User: The target is a MobA/MobL protein domain-containing protein from the Terrabacteria group: MALFHLSVTQTKRSAGQSAIASAAYRAGERLYSEYYGEYSDYTRKGGVICSDILLPSHAPPEYADRQTLWNAVEKAERGKNAQLAYSFDIALQNEFSLEENIALARRFLLENFVSRGMVVDFAVHQPDWEDGGIPNPHFHVLCPIRPHRAGR

The starting nanobody, numbered sequentially along the chain, is: EVQLVESGGGTVQPGGSLRLSCEVSGTIDIILSMGWDRQAPGKQRELVATIILGIILIYADSVKGRFAISRDKDKNTVYLEMNNLKPEDTAVYYCDVSQLRPDGIDIERSWGQGTQVTVSS

Co-folded model of the target and the binder:
């Protein structure tokens, strides 16, 4: 049995996918897409434990704002067939506490993604149990396909 | 492309110990997992142990408590300490690495050539 699931997918404009909608869903937020002229509102979504944007040292500091970041990504990528981001989903079951898993995942992202100049928008979901089942936390990572650097 | 170099295999008596090593070199991007599979004659390849995201250790039930996986991230080397070996552990052991390739937006899996472990009386 896989106690661990890992997948990578892409957010593609040609598939009608929105990076703003994806980021809003993962973070449980309401974000406006300048490209589509519409809001994606997931503020009533349950089970979002935390979310954060991790920036490399030379990234524009305004990219710490989720709406600003993902609108910049959508604006920078041209054409209806643009590939905007990849998502990296991890479903974990292990003996570590939720807090320990979050700390270790954050360290992994800093050491392996951010250190390479990548911007990371991650969220941790812990769905509520339905019939007294044990929650299975999920780590959702959304990364722009292009590196972003201030002044570069 | 990556190169995986396994070492440490051999023949031991039941109850003995071996330590396998796998050094990963070449074009290394974001390592998602490092670990060991094995294949005995006439059997399907099976997972033995893996380290996921550098921190989460997963073992096959048949080796829990007897095998220990670890890594040296400075050398991109993964180890498998095998203790209390049994004849059913006889197999070719393969080092296995999965990486995220950011430029290609792809998960690439790579295996080594394998190292023979034989547990016999």
């Amino acid at each position: 049995m896989a106690l661990f699931h890992l997948s990578v997918t892409q957010t593609k404009r040609s598939a009608g996918q929105s990076a703003i909608a994806s980021a809003a869903y993962r973070a449980g937020e309401r974000l406006y897409s300048e490209y589509y002229g519409e809001y994606s509102d997931y503020t009533r979504k349950g089970g979002v434990i935390c979310s954060d944007i991790l920036l490399p040292s030379h990234a524009p500091p305004e990219y710490a704002d989720r709406q600003t970041l993902w609108n910049a990504v959508e604006k920078a990528e041209r054409g209806k067939n643009a590939q905007l981001a990849y998502s990296f989903d991890i479903a974990l079951q292990n003996e570590f506490s939720l807090e320990e898993n979050i700390a270790l995942a954050r360290r992994f992202l800093l050491e392996n993604f951010v250190s390479r100049g990548m911007v990371v928008d991650f969220a941790v979901h812990q769905p509520d149990w339905e019939d007294g089942g044990i929650p299975n936390p999920h780590f959702h990572v959304l990364c722009p396909i292009r590196p972003h650097r201030a002044g570069r | 492309e990556v190169q995986l170099v396994e070492s440490g295999g051999g023949t031991v008596q039941p109850g003995g110990s071996l330590r396998l090593s796998c050094e990963v070199s070449g074009t290394i991007d974001i390592i998602l997992s490092m670990g060991w599979d094995r294949q005995a004659p006439g059997k399907q390849r099976e997972l033995v142990a893996t380290i996921i995201l550098g921190i989460i250790l997963i073992y096959a039930d048949s080796v829990k408590g007897r095998f220990a996986i670890s890594r040296d991230k400075d050398k991109n080397t993964v180890y498998l300490e095998m203790n209390n070996l049994k004849p059913e552990d006889t197999a070719v052991y393969y080092c296995d690495v999965s990486q995220l390739r950011p430029d290609g937006i792809d998960i690439e899996r790579s295996w080594g050539q394998g190292t023979q472990v034989t547990v016999s009386s």

Reply: All structures and binding outcomes here are computed predictions, not measurements.

User: What happens if the nanobody's CDR1 takes Asp29 to Asn and Leu32 to Ala?

Reply: The candidate is expected to be a weaker binder. Originally, Asp29 makes a backbone hydrogen bond to target Arg116, and Leu32 rests against target Leu6 and Phe88. Losing charge or hydrophobic bulk could matter, but the candidate cannot be placed reliably.

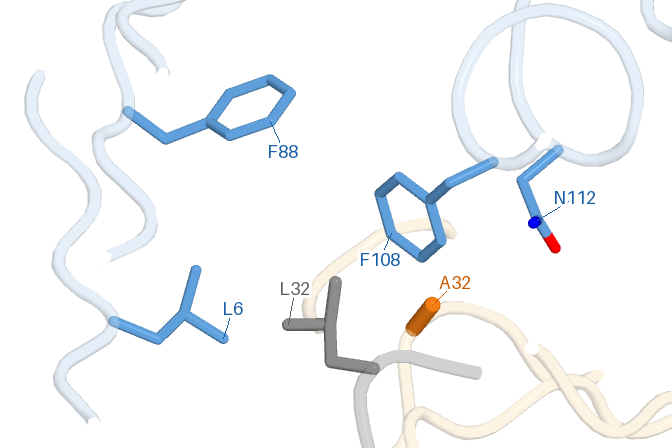
Leu32 to Ala near target Leu6 and Phe88, with the old side chain gray, the new one orange and target residues blue. These views use one predicted model apiece and draw its polar contacts as dashes; a bond that most other predictions lack is treated as absent in the text.

User: What about Leu32 to Ile with Leu100 to Trp?

Reply: Computed binding goes down. Leu100, in CDR3, lies against target Tyr86 and Phe113. Tryptophan may be too bulky there, though the new arrangement is uncertain and neither mutation is isolated.

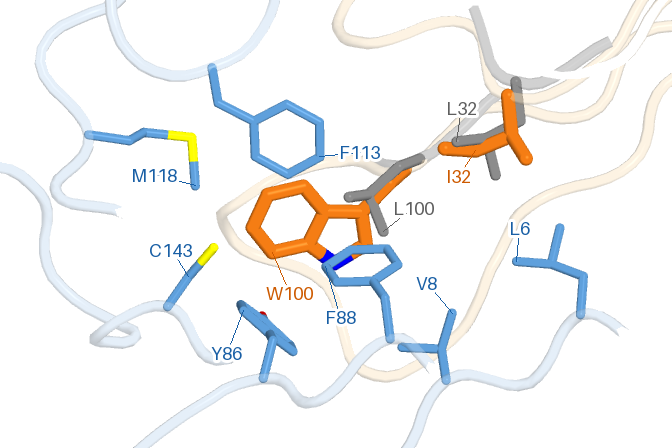
Leu100 to Trp and Leu32 to Ile near target Leu6, Tyr86, Phe88 and Phe113.

User: And Ile31 to Val with Leu32 to Met?

Reply: That is a predicted loss. Ile31 only grazes target Phe108, so disturbing the better-packed Leu32 is a plausible cause, but no dependable structure emerges. The starting sequence remains the working design.

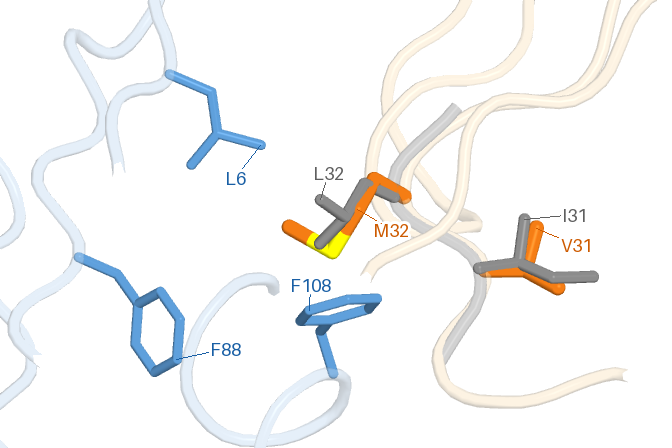
Leu32 to Met and Ile31 to Val near target Leu6, Phe88 and Phe108.

User: How does Pro102 to Leu, in CDR3, fare?

Reply: It is predicted to stabilize the complex and enters the working design. Leucine keeps proline's contact with target Met118 and adds a backbone hydrogen bond to target Tyr86. Unlike proline, it has a backbone NH to donate, which may help the loop engage that strand.

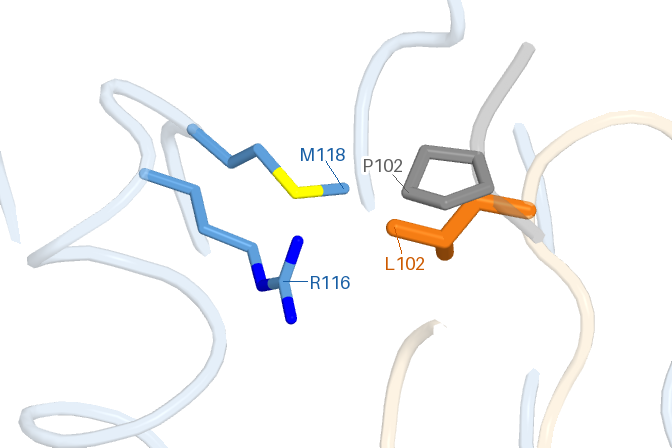
Pro102 to Leu near target Arg116 and Met118.

User: What about Ile30 to Leu with Leu53 to Tyr?

Reply: This is a far poorer predicted binder. Ile30 nestles against target Phe108, Asn112 and Phe113, and Leu53, in CDR2, also meets Phe108. Both mutations reshape the packing around one target helix, but the resulting geometry is too uncertain to assign a cause.

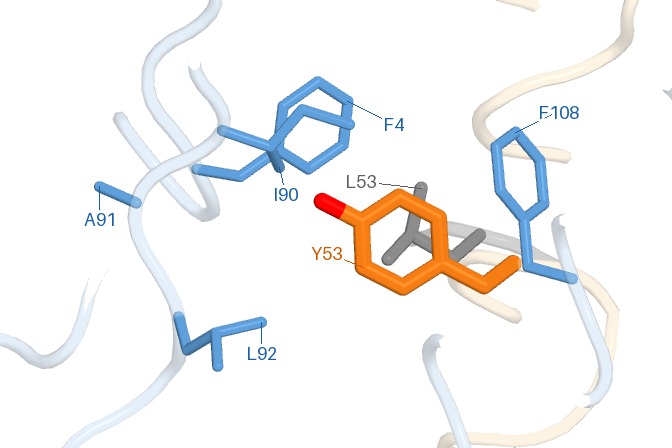
Leu53 to Tyr near target Ile90, Leu92 and Phe108.

User: And Ile30 to Ala with Ile52 to Asn?

Reply: Computed binding falls. Alanine probably cannot cover Ile30's helical patch, and polar asparagine seems ill suited to Ile52's partner, target Phe4. The model offers no trustworthy placement to check either idea.

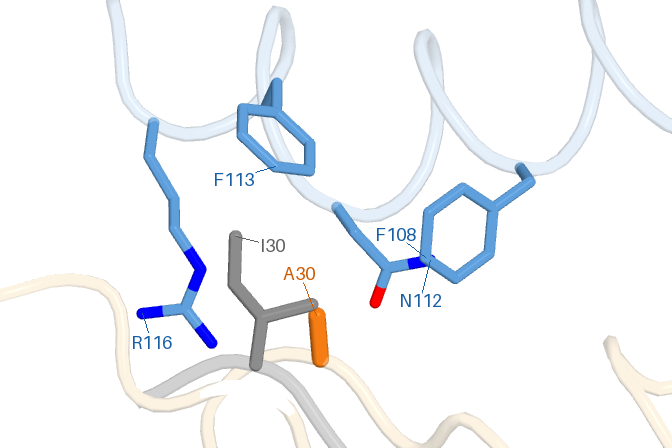
Ile30 to Ala near target Phe108, Asn112 and Phe113.

User: What does Leu100 to Phe do alone?

Reply: It is predicted to destabilize the complex. In the working design, Leu100 touches target Val8, Phe88 and Phe113. The ring keeps Phe113 but trades the other two for Tyr86, suggesting a poorer fit in this setting.

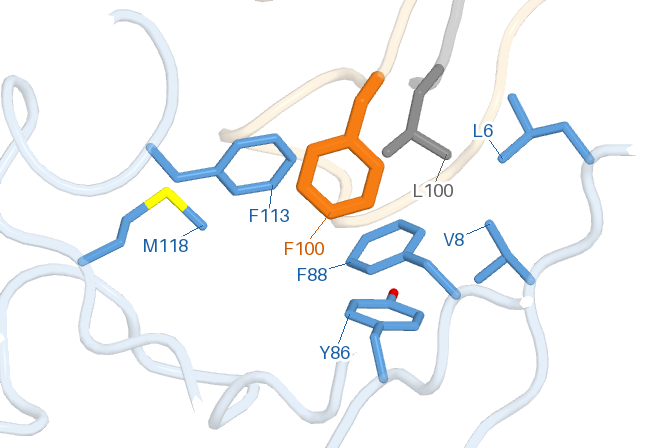
Leu100 to Phe near target Val8, Tyr86, Phe88 and Phe113.

User: What about Ile31 to Val, Ser33 to Phe and Leu100 to Ile?

Reply: Computed binding is essentially unchanged, so the working design stays. Val31 still just brushes target Phe108, and Phe33 finds target Phe4 where serine had no steady partner. Ile100 retains only target Phe88, and Leu102's hydrogen bond disappears, so gains and losses may cancel.

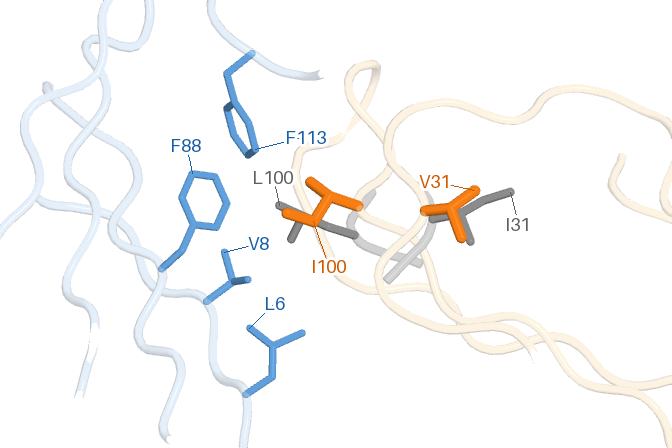
Leu100 to Ile and Ile31 to Val near target Val8, Phe88 and Phe113.

User: And Leu32 to Ile with Ile105 to Thr?

Reply: Predicted binding holds about level, and neither is kept. Ile32 adds target Phe4 and Phe108 to its Leu6 contact. In CDR3, Thr105 preserves packing against target Gln10 and Tyr86 and hydrogen-bonds to Gln10, without a net benefit for the pair.

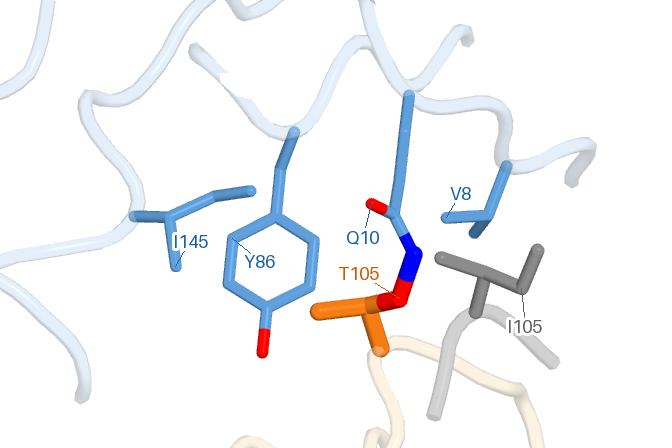
Ile105 to Thr near target Gln10 and Tyr86.

User: How about Ser33 to Gly with Leu100 to Val?

Reply: A weaker binder is expected. Neither residue at 33 engages the target steadily, while Val100 keeps target Phe88 but loses Val8 and Phe113. Shorter reach may be responsible, although glycine could also loosen CDR1.

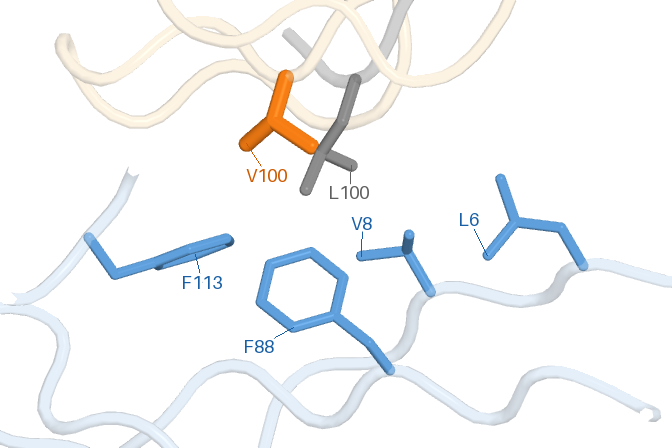
Leu100 to Val near target Val8, Phe88 and Phe113.

User: What if CDR2 takes Ile55 to Arg and Ile58 to Lys?

Reply: The pair gives a predicted gain and joins the working design. Arg55 keeps the contact with target Leu104 and extends to target Arg107, despite their like charges. Where Ile58 had no lasting partner, lysine touches target Leu3 and hydrogen-bonds to the target's Gln93 backbone. Their longer reach may outweigh the repulsion and the loss of Leu102's hydrogen bond.

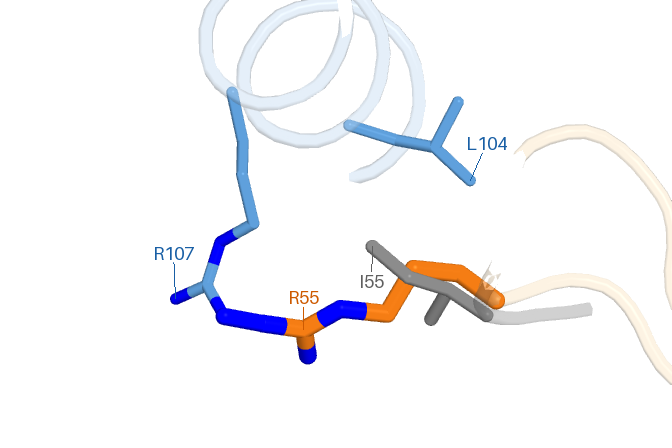
Ile55 to Arg near target Leu104 and Arg107.

User: What about Leu32 to Tyr, Leu100 to Phe and Ile105 to Val?

Reply: Computed binding goes up, and all three carry forward. The nanobody shifts, and Phe100 covers target Leu6, Val8, Phe88 and Ile90, where leucine met Phe88 and Phe113. Val105 gives up target Phe88 but adds Thr9 and Gln10, while Tyr32 keeps target Leu6 and swaps Phe4 for Leu3. Asp29 also gains a salt bridge to target Arg116. Phe100 alone was a predicted loss, so its value seems to depend on its surroundings.

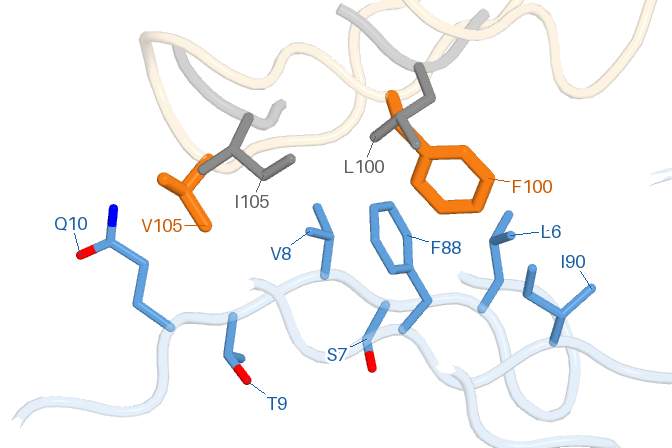
Leu100 to Phe and Ile105 to Val near target Leu6, Val8, Gln10, Phe88 and Ile90.

User: And Arg55 to Tyr with Asp106 to His?

Reply: This is a better predicted binder and becomes the working design. Arg55 by now forms a salt bridge with target Glu111 but still sits near positive Arg107. Tyrosine packs against both and target Leu104, and hydrogen-bonds to Glu111, plausibly keeping a polar link without the repulsion. Position 106 only skims target Val8 either way, and its share is unknown.

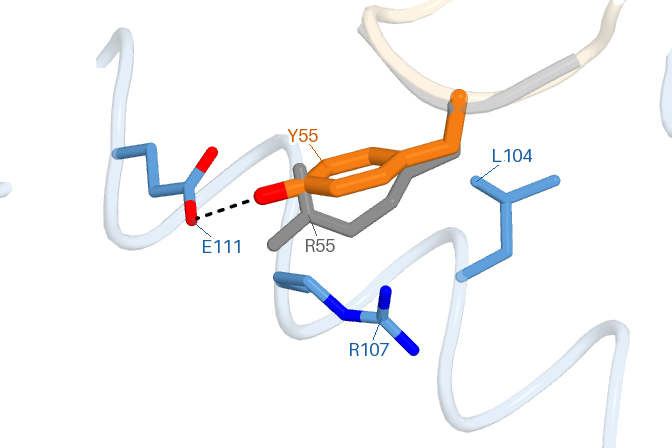
Arg55 to Tyr near target Leu104, Arg107 and Glu111.

User: What about Lys58 to Ile with Val105 to Ile?

Reply: They are predicted to destabilize the complex. Ile105 keeps valine's partners, target Val8, Thr9, Gln10 and Tyr86. Ile58, however, forfeits lysine's hydrogen bond to target Gln93 and its salt bridge with Glu95, making it the likelier cause.

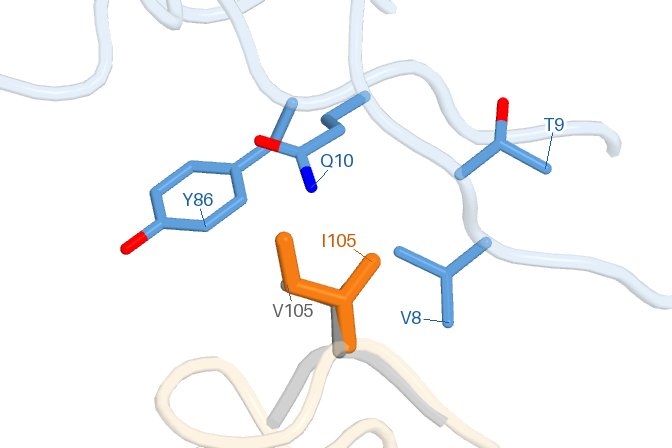
Val105 to Ile near target Val8, Thr9, Gln10 and Tyr86.

User: How do Tyr32 to Ile, Leu53 to Met and Tyr55 to His fare?

Reply: The predicted loss is large. Ile32 picks up target Phe4 and Phe108, but Met53 leaves target Ile90 and Leu104, and His55 hydrogen-bonds to target Arg107 instead of Glu111. Asp29's salt bridge and some of Phe100's packing also vanish, suggesting disruption across the interface.

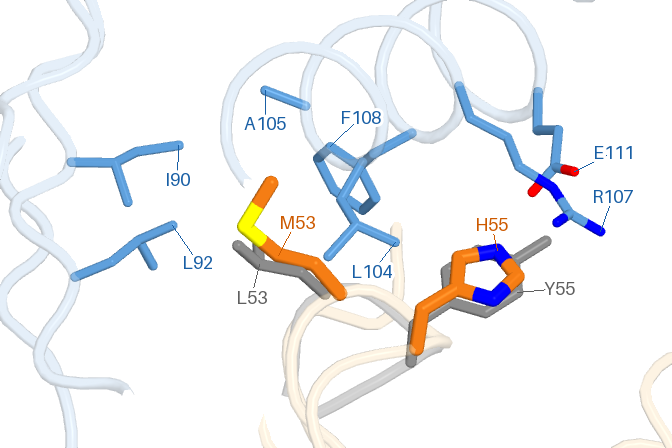
Leu53 to Met and Tyr55 to His near target Ile90, Leu104, Arg107 and Glu111.

User: What about Val105 to Met?

Reply: A much weaker binder is expected. Methionine holds target Tyr86 but loses Val8, Thr9 and Gln10. Its long, unbranched chain may sit badly against that strand and unsettle the loop, since Phe100 and Leu102 lose contacts too.

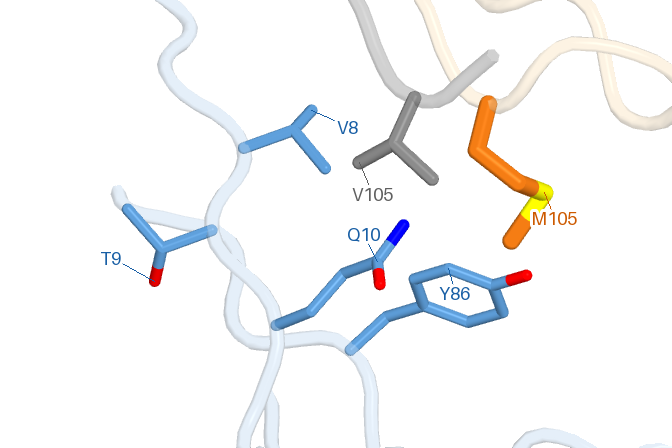
Val105 to Met near target Val8, Thr9, Gln10 and Tyr86.

User: And Val105 to Gly?

Reply: Computed binding drops sharply. Without a side chain, the position hardly reaches target Val8, Gln10 or Tyr86. New hydrogen bonds, from Gly104 to target Gln10 and Tyr55 to target Arg107, apparently cannot replace valine's packing.

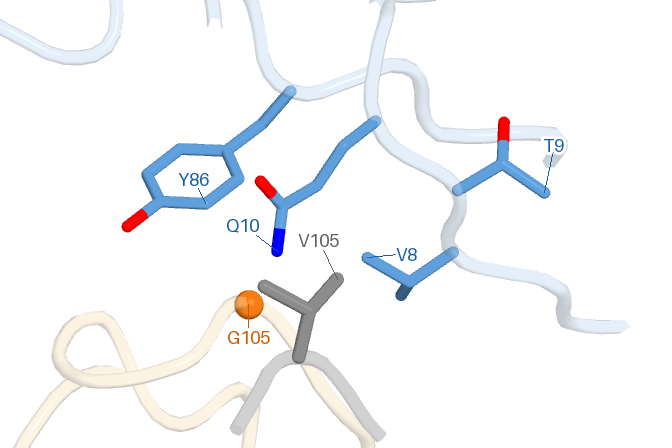
Val105 to Gly near target Val8, Thr9, Gln10 and Tyr86.

User: Which design is best overall?

Reply: It is the working design carrying Tyr32, Tyr55, Lys58, Phe100, Leu102, Val105 and His106. It has a confidently modelled interface and is a far better predicted binder than the start.

Its sequence is: EVQLVESGGGTVQPGGSLRLSCEVSGTIDIIYSMGWDRQAPGKQRELVATIILGYILKYADSVKGRFAISRDKDKNTVYLEMNNLKPEDTAVYYCDVSQFRLDGVHIERSWGQGTQVTVSS

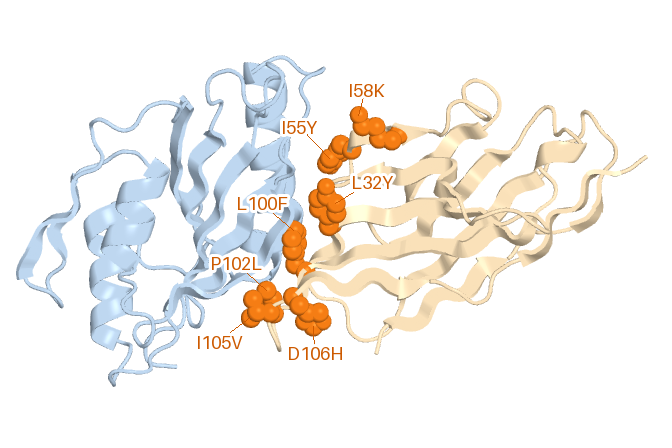
The whole final complex, with the target pale blue, the nanobody pale orange and side chains that differ from the start as orange spheres.

User: What does this target want from a binder?

Reply: The predictions favor hydrophobic coverage of the target's strands around Leu6, Val8, Tyr86, Phe88 and Ile90. CDR3 supplies it through Leu102, with its backbone hydrogen bond, a compact branched residue such as valine at 105, and Phe100 when accompanied by Tyr32 and Val105. Nanobody Ile30 and Leu53 extend that coverage onto the target's helices.

Around this patch, the models favor matched polar partners: Asp29 for target Arg116, Lys58 for target Gln93 and Glu95, and a neutral hydrogen-bonding ring, Tyr55, beside target Arg107 and Glu111.

They most clearly disfavor methionine or glycine at 105. Replacing Ile30, Leu53 or Lys58 also looks risky, though that evidence comes only from combined mutations.